A minibinder on the surface of an archaeal fumarate hydratase

The surface that this binder covered on an archaeal fumarate hydratase was a patch of greasy strand residues bordered by loops, some rich in glycine and others carrying charged side chains. The binder was a helical protein of 64 residues. All structures and outcomes here were computed, and none was tested in the lab.

Target sequence: MAVRLRTPLGEEDILTLRAGDVVHLSGTVYTARDSAHRKILELAGKGELPLDLEGAVIYHCGPVVRKGCGGYEVVSAGPTTSARMNRYLEGILPLGVRGIIGKGGMNPAPFKGRAVYFAFTGGAGSLAAKSIKKVREVLWLDELGTPEAVWVLEVEDFPLLVAIDANGSSLYGR

Starting binder: DDDEDDEDEEDEEDLIIAAVLAKKIRETDSGDGEPFESLRELIKGFLDDLDDEQQEKFRRWLRQ

The predicted pose of the binder on its target:
């Protein structure tokens, strides 16, 4: 029933997933909202991006975070509406990104042959927080602020629904 | 061409996702457990983003 996936995602992972599949995702996930996307694209265009995004999964999320003794802890991590990031897809996916997590869906055409969109919801923000096991690092926190920084998260068995697959199918029909 | 409000489209999209998840639970014969709890939490999350009318529509669909 559920497919287990581990980042970085390979081409075979993407090609075998179908809209309607439930997955449990483990590995590294990167948060990004509007400012993070602009920063990534700016630096990639200069050849100065300090991230390797091949096979990466981006989570459209501005997490609620607190600082503890051993670093940052995620308190809540509900998604931001993905449609706002449609304008960045054609720049982001060629960097090797193979998965995007968000709510509300995105334009399906850019995903063909390249990536999968996973649906998640703000009502399950505490479930996301349970799946997040560690904050590995944070990028651009001072420059972008907490909700817009790139949080590099380690997740384990993060439950997600494939809503747009790499074959052009979308559950969000229009 | 002026749509007044896009929130109804997000509610409809969340209802679609909740329906797919509910179908997945109905197709399995497994009892309680961690995999089912995660799916139920996902469904609840999508439903909580819906207004009361949409939630009641989904609940009626489930009882069929």
């Amino acid at each position: 029933m559920a497919v287990r996936l581990r980042t970085p995602l390979g081409e075979e992972d993407i090609l075998t997933l179908r809209a309607g599949d439930v997955v449990h995702l483990s590995g590294t996930v990167y948060t990004a909202r509007d400012s993070a996307h602009r920063k990534i694209l700016e630096l990639a265009g200069k050849g100065e991006l300090p991230l390797d995004l091949e096979g990466a999964v981006i989570y459209h999320c501005g997490p609620v975070v607190r600082k503890g003794c051993g670093g940052y802890e995620v308190v809540s991590a509900g998604p931001t509406t993905s449609a706002r990031m449609n304008r960045y897809l054609e720049g982001i996916l060629p960097l090797g990104v193979r998965g995007i997590i968000g709510k509300g869906g995105m334009n399906p055409a850019p995903f063909k042959g390249r990536a999968v969109y996973f649906a998640f919801t703000g009502g399950a923000g505490s479930l996301a927080a349970k799946s997040i096991k560690k904050v590995r690092e944070v990028l651009w926190l001072d420059e972008l602020g907490t909700p817009e920084a790139v949080w590099v998260l380690e997740v384990e068995d993060f439950p997600l629904l494939v809503a747009i697959d790499a074959n052009g199918s979308s559950l969000y029909g229009r | 061409d002026d749509d007044e409000d896009d929130e109804d489209e997000e509610d409809e999209e969340d209802l679609i996702i909740a329906a797919v998840l509910a179908k997945k639970i109905r197709e399995t014969d497994s009892g309680d457990g961690e995999p089912f709890e995660s799916l139920r939490e996902l469904i609840k999350g999508f439903l909580d983003d819906l207004d009361d009318e949409q939630q009641e529509k989904f609940r009626r669909w489930l009882r069929q």

At the start, the binder's first helix ran from target T81 and G104 across Y172, L171 and L161 to G20. Its second helix lay against target V22, P159, L127 and the stretch from A119 to T121. Each mutant was compared with the parent, meaning the best design up to that point. Substituted positions always belong to the binder, and the residues they touch belong to the target.

1. The first mutant changed L to D at position 21, where the leucine had rested against target L161. Predicted affinity was about unchanged, and the parent stayed. The aspartate found no lasting partner and the binder took up a different pose, so this was weak evidence that the leucine was dispensable.

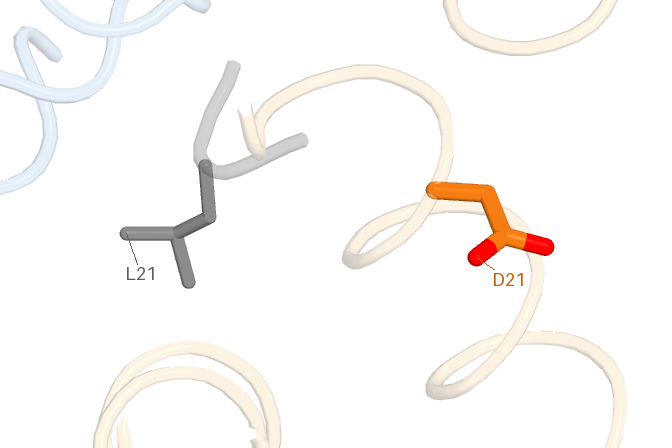
L to D at position 21, with no target residue near enough to draw; in the close-ups, old side chains are gray, new ones orange and target residues blue. The close-ups each come from a single predicted structure, whose polar contacts are dashed; only those that persist from model to model count as bonds in the text.

2. Two substitutions came together in the second helix: E to M at position 41 and L to Q at position 42. E41 had touched target L127 and formed a salt bridge with K130, while L42 lay against F120. The mutant came out behind in the prediction and was dropped. It could not be placed reliably on the target. Losing the bridge or putting a polar amide against an aromatic ring could each have been responsible.

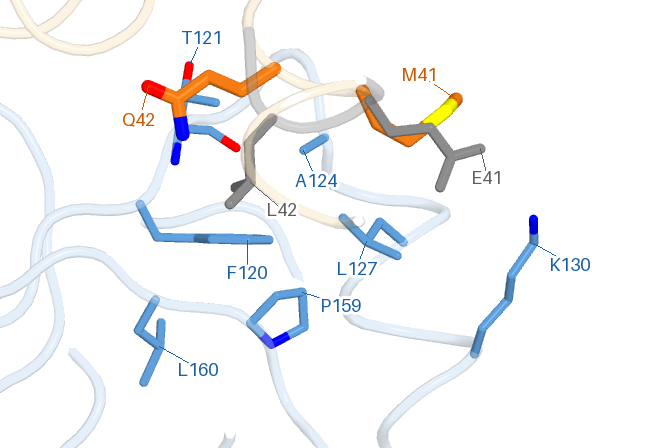
E to M at position 41 and L to Q at position 42, near target F120, L127 and K130.

3. Next came E to D at position 9, a first-helix site with no regular target partner. The predicted effect was neutral, leaving the parent in place. The shorter acid also stayed out of contact, and a new salt bridge between binder E10 and target K103 brought no clear gain.

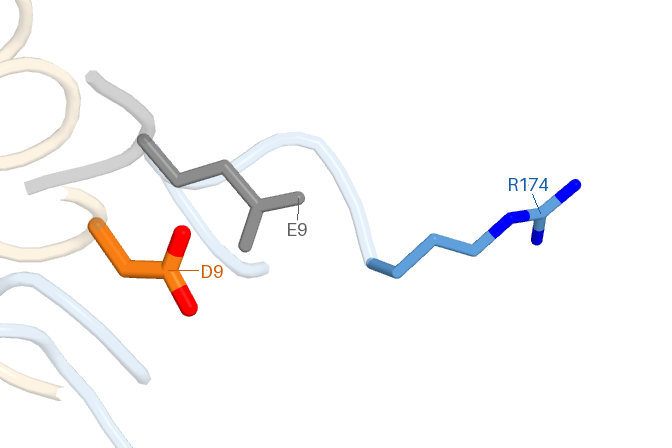
E to D at position 9, with target R174.

4. This mutant combined E to A at position 9 with I to N at position 17. E9 had been free of the target, whereas I17 sat among A119, L161, L171 and Y172. By the model, the mutant was less likely to bind, and it was set aside. No dependable pose emerged. Removing a greasy contact was a plausible cost, but the pairing left the cause open.

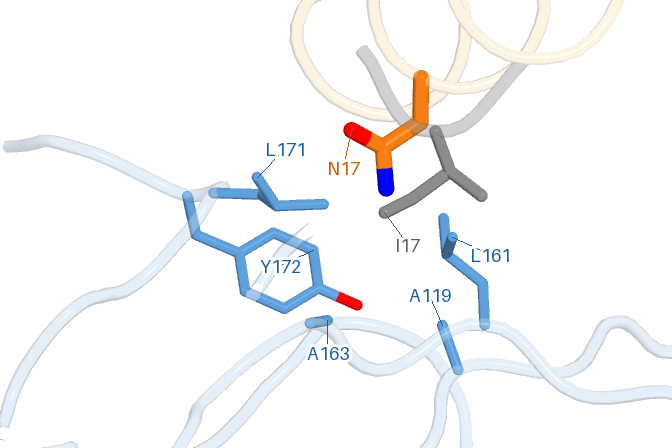
I to N at position 17, among target A119, L161, L171 and Y172.

5. In the second helix, the substitution was P to L at position 35, where the proline had made no lasting contact. Predicted affinity rose, and the mutant became the parent. The leucine nestled against target M1, A2 and V22, probably burying hydrophobic surface that proline had not reached. Next door, binder E34 gained a salt bridge with target R4 and a hydrogen bond to H24, and binder E10 paired with target K103.

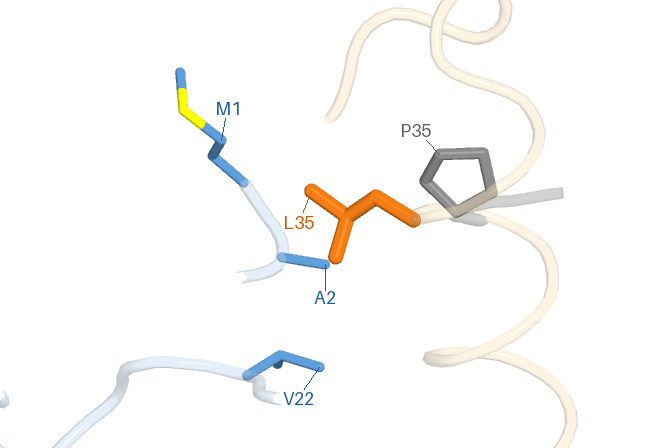
P to L at position 35, beside target M1, A2 and V22.

6. I to N at position 17 returned, now with D to R at position 48. I17 had still been among target A119, L161, L171 and Y172, and D48 had only grazed G123. The pair was computed to be favorable and was carried forward. N17 touched L161 and hydrogen-bonded to Y172, while R48 reached the backbone of G123. Binder I16 lay against target L171 and Y172, although the bridge from binder E10 to K103 was lost. The new hydrogen bonds may have helped, but neither substitution could take the credit alone. Asparagine's effect at 17 apparently depended on its company.

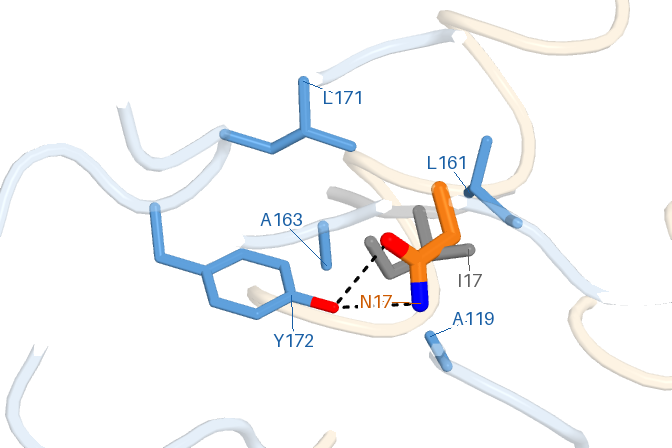
I to N at position 17, with target L161, L171 and Y172.

7. A charge was reversed with E to R at position 34. The glutamate had paired with target R4 and hydrogen-bonded to H24, while lying near the like-charged D157. Predicted affinity fell sharply, so the parent stood. The model found no convincing placement, suggesting that facing R4 with another positive charge cost more than any attraction to D157 could repay.

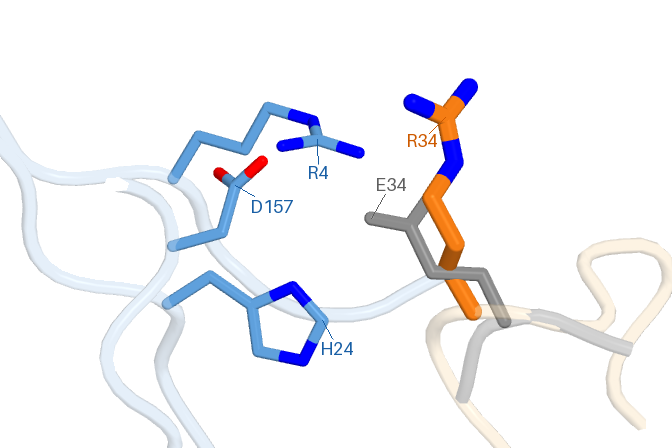
E to R at position 34, near target R4, H24 and D157.

8. The first helix received E to Q at position 7 and E to R at position 12. Neither glutamate had held on to the target. The mutant came out far behind in the prediction and was discarded. Its position on the target was uncertain, and no direct contact accounted for the drop.

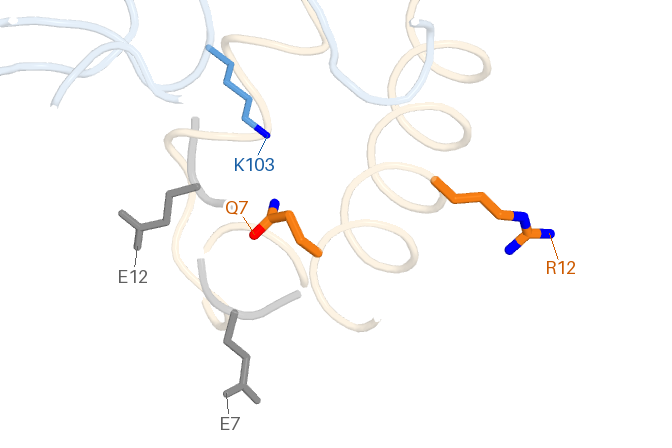
E to Q at position 7 and E to R at position 12, with target K103.

9. Four substitutions were made at once: E to L at position 10, D to S at position 11, E to A at position 13 and D to P at position 52. E10 had hydrogen-bonded to target T81 and touched K103 and G104. E13 had met G104 and Y172 and paired with R174, while both aspartates were out of contact. The predicted effect was strongly negative, and none was kept. No reliable complex formed. Lost polar contacts or a proline in the third helix might have been to blame.

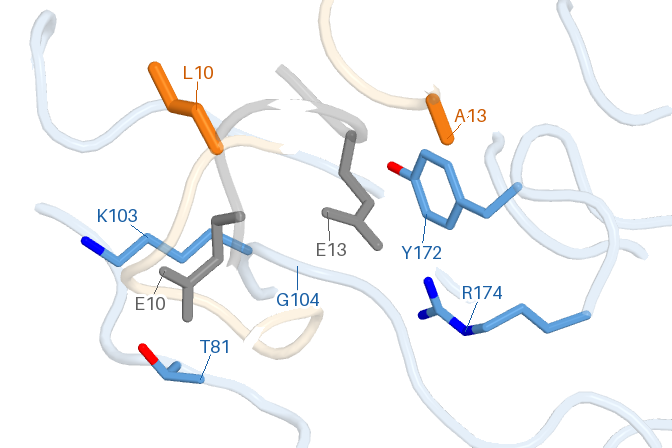
E to L at position 10 and E to A at position 13, near target T81, K103, Y172 and R174.

10. E to R at position 12 was then tried alone, replacing a glutamate with no steady partner. By the model, this mutant was much less likely to bind, and the parent remained. The binder had no well-defined pose. This substitution was thus enough to do the damage in this parent, though the contacts did not say why.

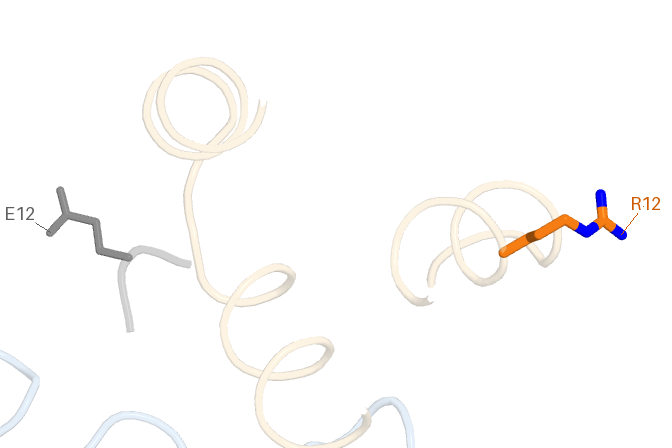
E to R at position 12, with no target residue close enough to show.

11. Another mutant paired D to S at position 11 with R to E at position 60, in the third helix. Neither old residue had engaged the target. The pair was computed to be highly unfavorable and was dropped. The model could not settle on a pose, a result the interface contacts left unexplained.

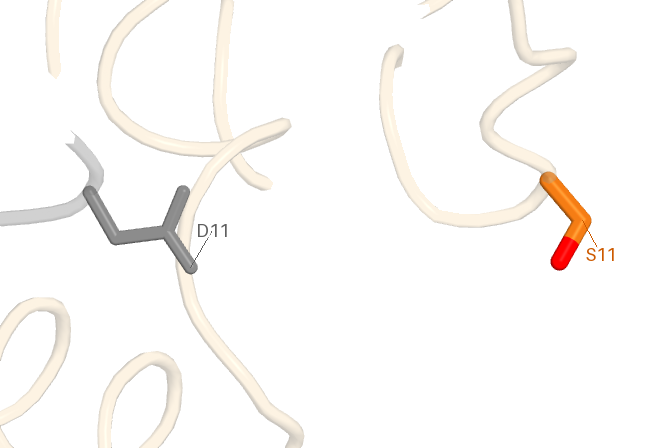
D to S at position 11, with no target residue in drawing range.

12. The first helix took D to E at position 6, E to R at position 12, E to T at position 13 and A to Q at position 19. Only E13 had been engaged, touching target G104 and Y172 and pairing with R174. The mutant came out ahead in the prediction and became the parent. E6 reached T81 and formed a salt bridge with R84. R12 hydrogen-bonded to the backbone of Y172 despite the nearby positive R174, T13 kept the G104 and Y172 contacts, and Q19 stayed free. The accompanying changes may have let R12 find its partner, but no single contribution was isolated.

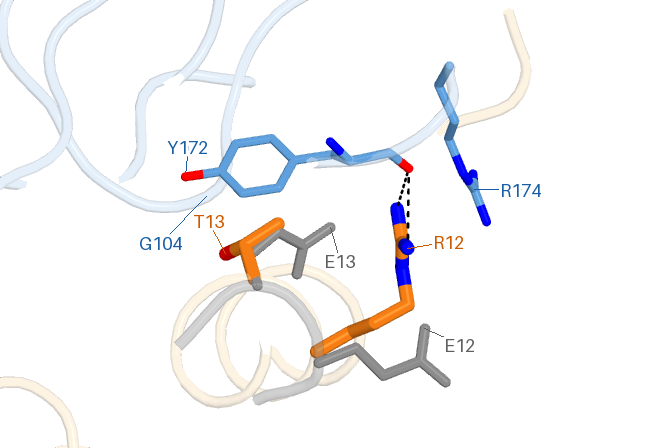
E to R at position 12 and E to T at position 13, beside target G104, Y172 and R174.

13. A side chain was trimmed with T to A at position 13, where threonine had lain against target G104 and Y172. Predicted affinity fell steeply, and threonine stayed. The alanine touched T81 and K103 instead. Binder E9 lost a salt bridge with target R174, and binder E34 its hydrogen bond to H24. A methyl group was probably too small to hold this helix against Y172.

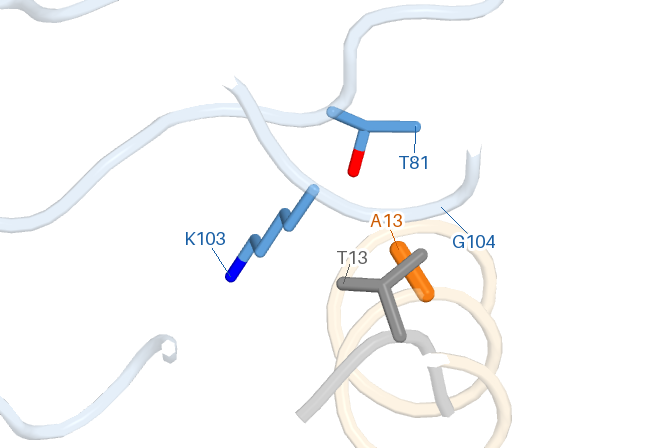
T to A at position 13, with target T81, K103 and G104.

14. This mutant carried D to T at position 3, E to L at position 10, R to E at position 12 and L to Q at position 39. D3 had been free, E10 had bonded to target T81 and K103, R12 had bonded to the Y172 backbone, and L39 had brushed V22. The predicted effect was negative, so the parent was retained. L10 touched T81 and G104, Q39 met V22, and T3 and E12 had no partners. Binder K24 also left target V22, and binder E34 lost its bond to H24. The missing polar contacts may together have explained the decline.

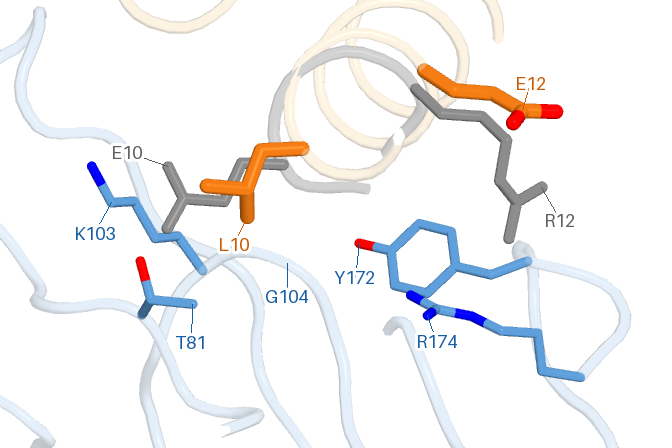
E to L at position 10 and R to E at position 12, near target T81, K103, G104 and Y172.

15. The next substitution was E to K at position 10, removing the acid that had hydrogen-bonded to target T81 and paired with K103. The mutant came out roughly level in the prediction and was not adopted. The lysine simply rested against K103, so the glutamate's bonds seemed dispensable, perhaps because they were exposed to water.

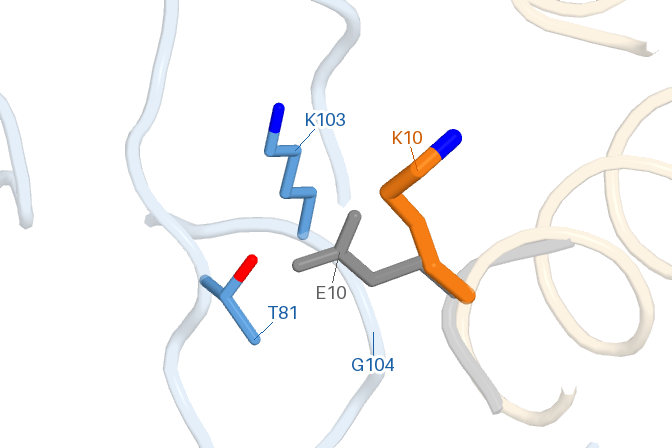
K in place of E at position 10, with target T81, K103 and G104.

16. K to A at position 44 was combined with F to L at position 58. Neither old side chain had a regular target contact. By the model, binding became far less likely, and the parent stayed. The new residues were also out of contact, but binder F46 lost its backbone hydrogen bond to target T121. A shift in the binder's own packing was one possible cause.

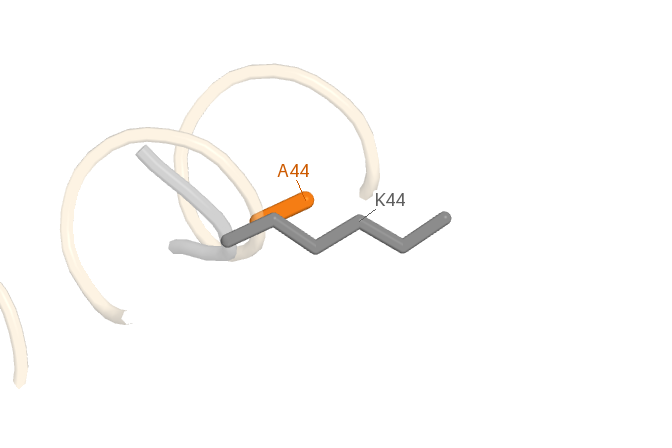
K to A at position 44, with no target residue near enough to appear.

17. In the second helix came S to G at position 38, where serine had hydrogen-bonded to target H24. The substitution was computed to be very unfavorable and was rejected. The mutant lacked a trustworthy pose. Glycine removed the bonding group and may also have loosened the helix.

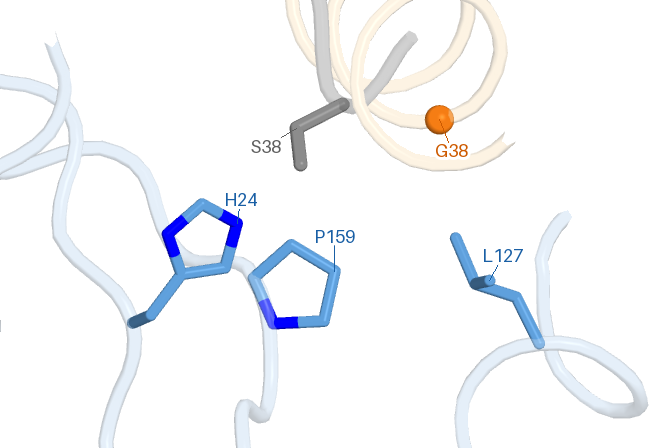
S to G at position 38, near target H24, L127 and P159.

18. T to Y at position 13 came with R to S at position 48. T13 had touched target G104 and Y172, and R48 had bonded to the G123 backbone. Predicted affinity hardly moved, and the parent was kept. The tyrosine held both contacts and added G105, while the serine only skimmed G123 and binder E9 lost its bridge to target R174. Position 13 apparently had room for a ring, though gains and losses may have cancelled.

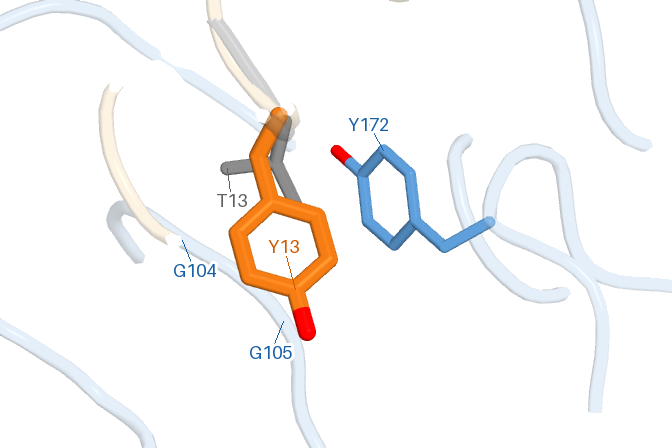
T to Y at position 13, beside target G104, G105 and Y172.

19. S to D at position 38 was joined by E to M at position 41. S38 had bonded to target H24, and E41 had leaned on L127. The predicted effect was neutral, and the parent stood. D38 preserved the hydrogen bond and touched P159, while M41 kept the L127 contact. This tolerance of methionine pointed toward the glutamine at 42 as the trouble in mutant 2, although the parents differed.

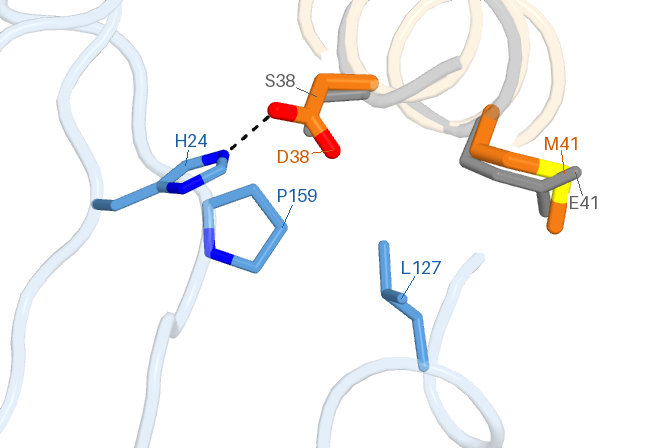
S to D at position 38 and E to M at position 41, with target H24, L127 and P159.

The best design overall was mutant 12, which also carried the substitutions of mutants 5 and 6. It came out far ahead of the start in the prediction, with a confidently modelled interface.

Final binder: DDDEDEEDEEDRTDLINAQVLAKKIRETDSGDGELFESLRELIKGFLRDLDDEQQEKFRRWLRQ

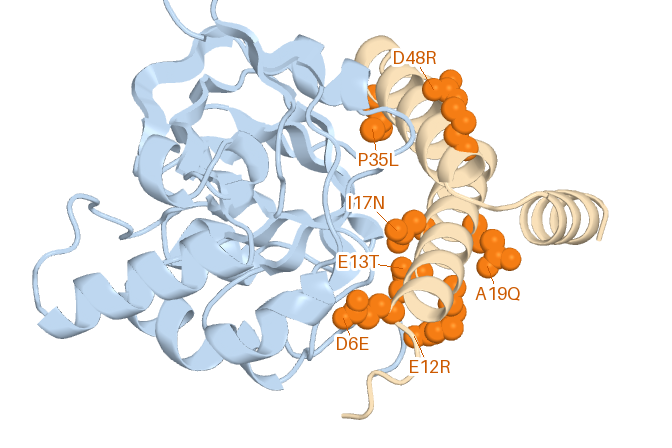
The final complex, with the target in pale blue, the binder in pale orange and side chains that differ from the start as orange spheres.

For this target, the predictions favored a hydrophobic center with well-placed polar groups around it. Binder I16, V20 and L21 covered target L161, L171 and Y172, while binder L42 and F46 covered the area around target F120, though most of these were never varied alone. Binder G45, R48 and D49 bonded to the target's T121 to G123 loop. The clearest preferences were for leucine at binder position 35 against target M1, A2 and V22, an acid at 34 facing R4, and a hydrogen-bonding side chain at 38 for H24.

On the first helix, the predictions favored something larger than alanine at 13 against target G104 and Y172. E6, R12 and N17 were favored only in combination with other substitutions, while positions 10 and 41 tolerated changes of charge. The predictions argued against arginine at 34, glycine at 38, alanine at 13 and, less certainly, a polar residue at 42. They also gave reason for care at positions that did not touch the target, since several of the largest predicted losses began there.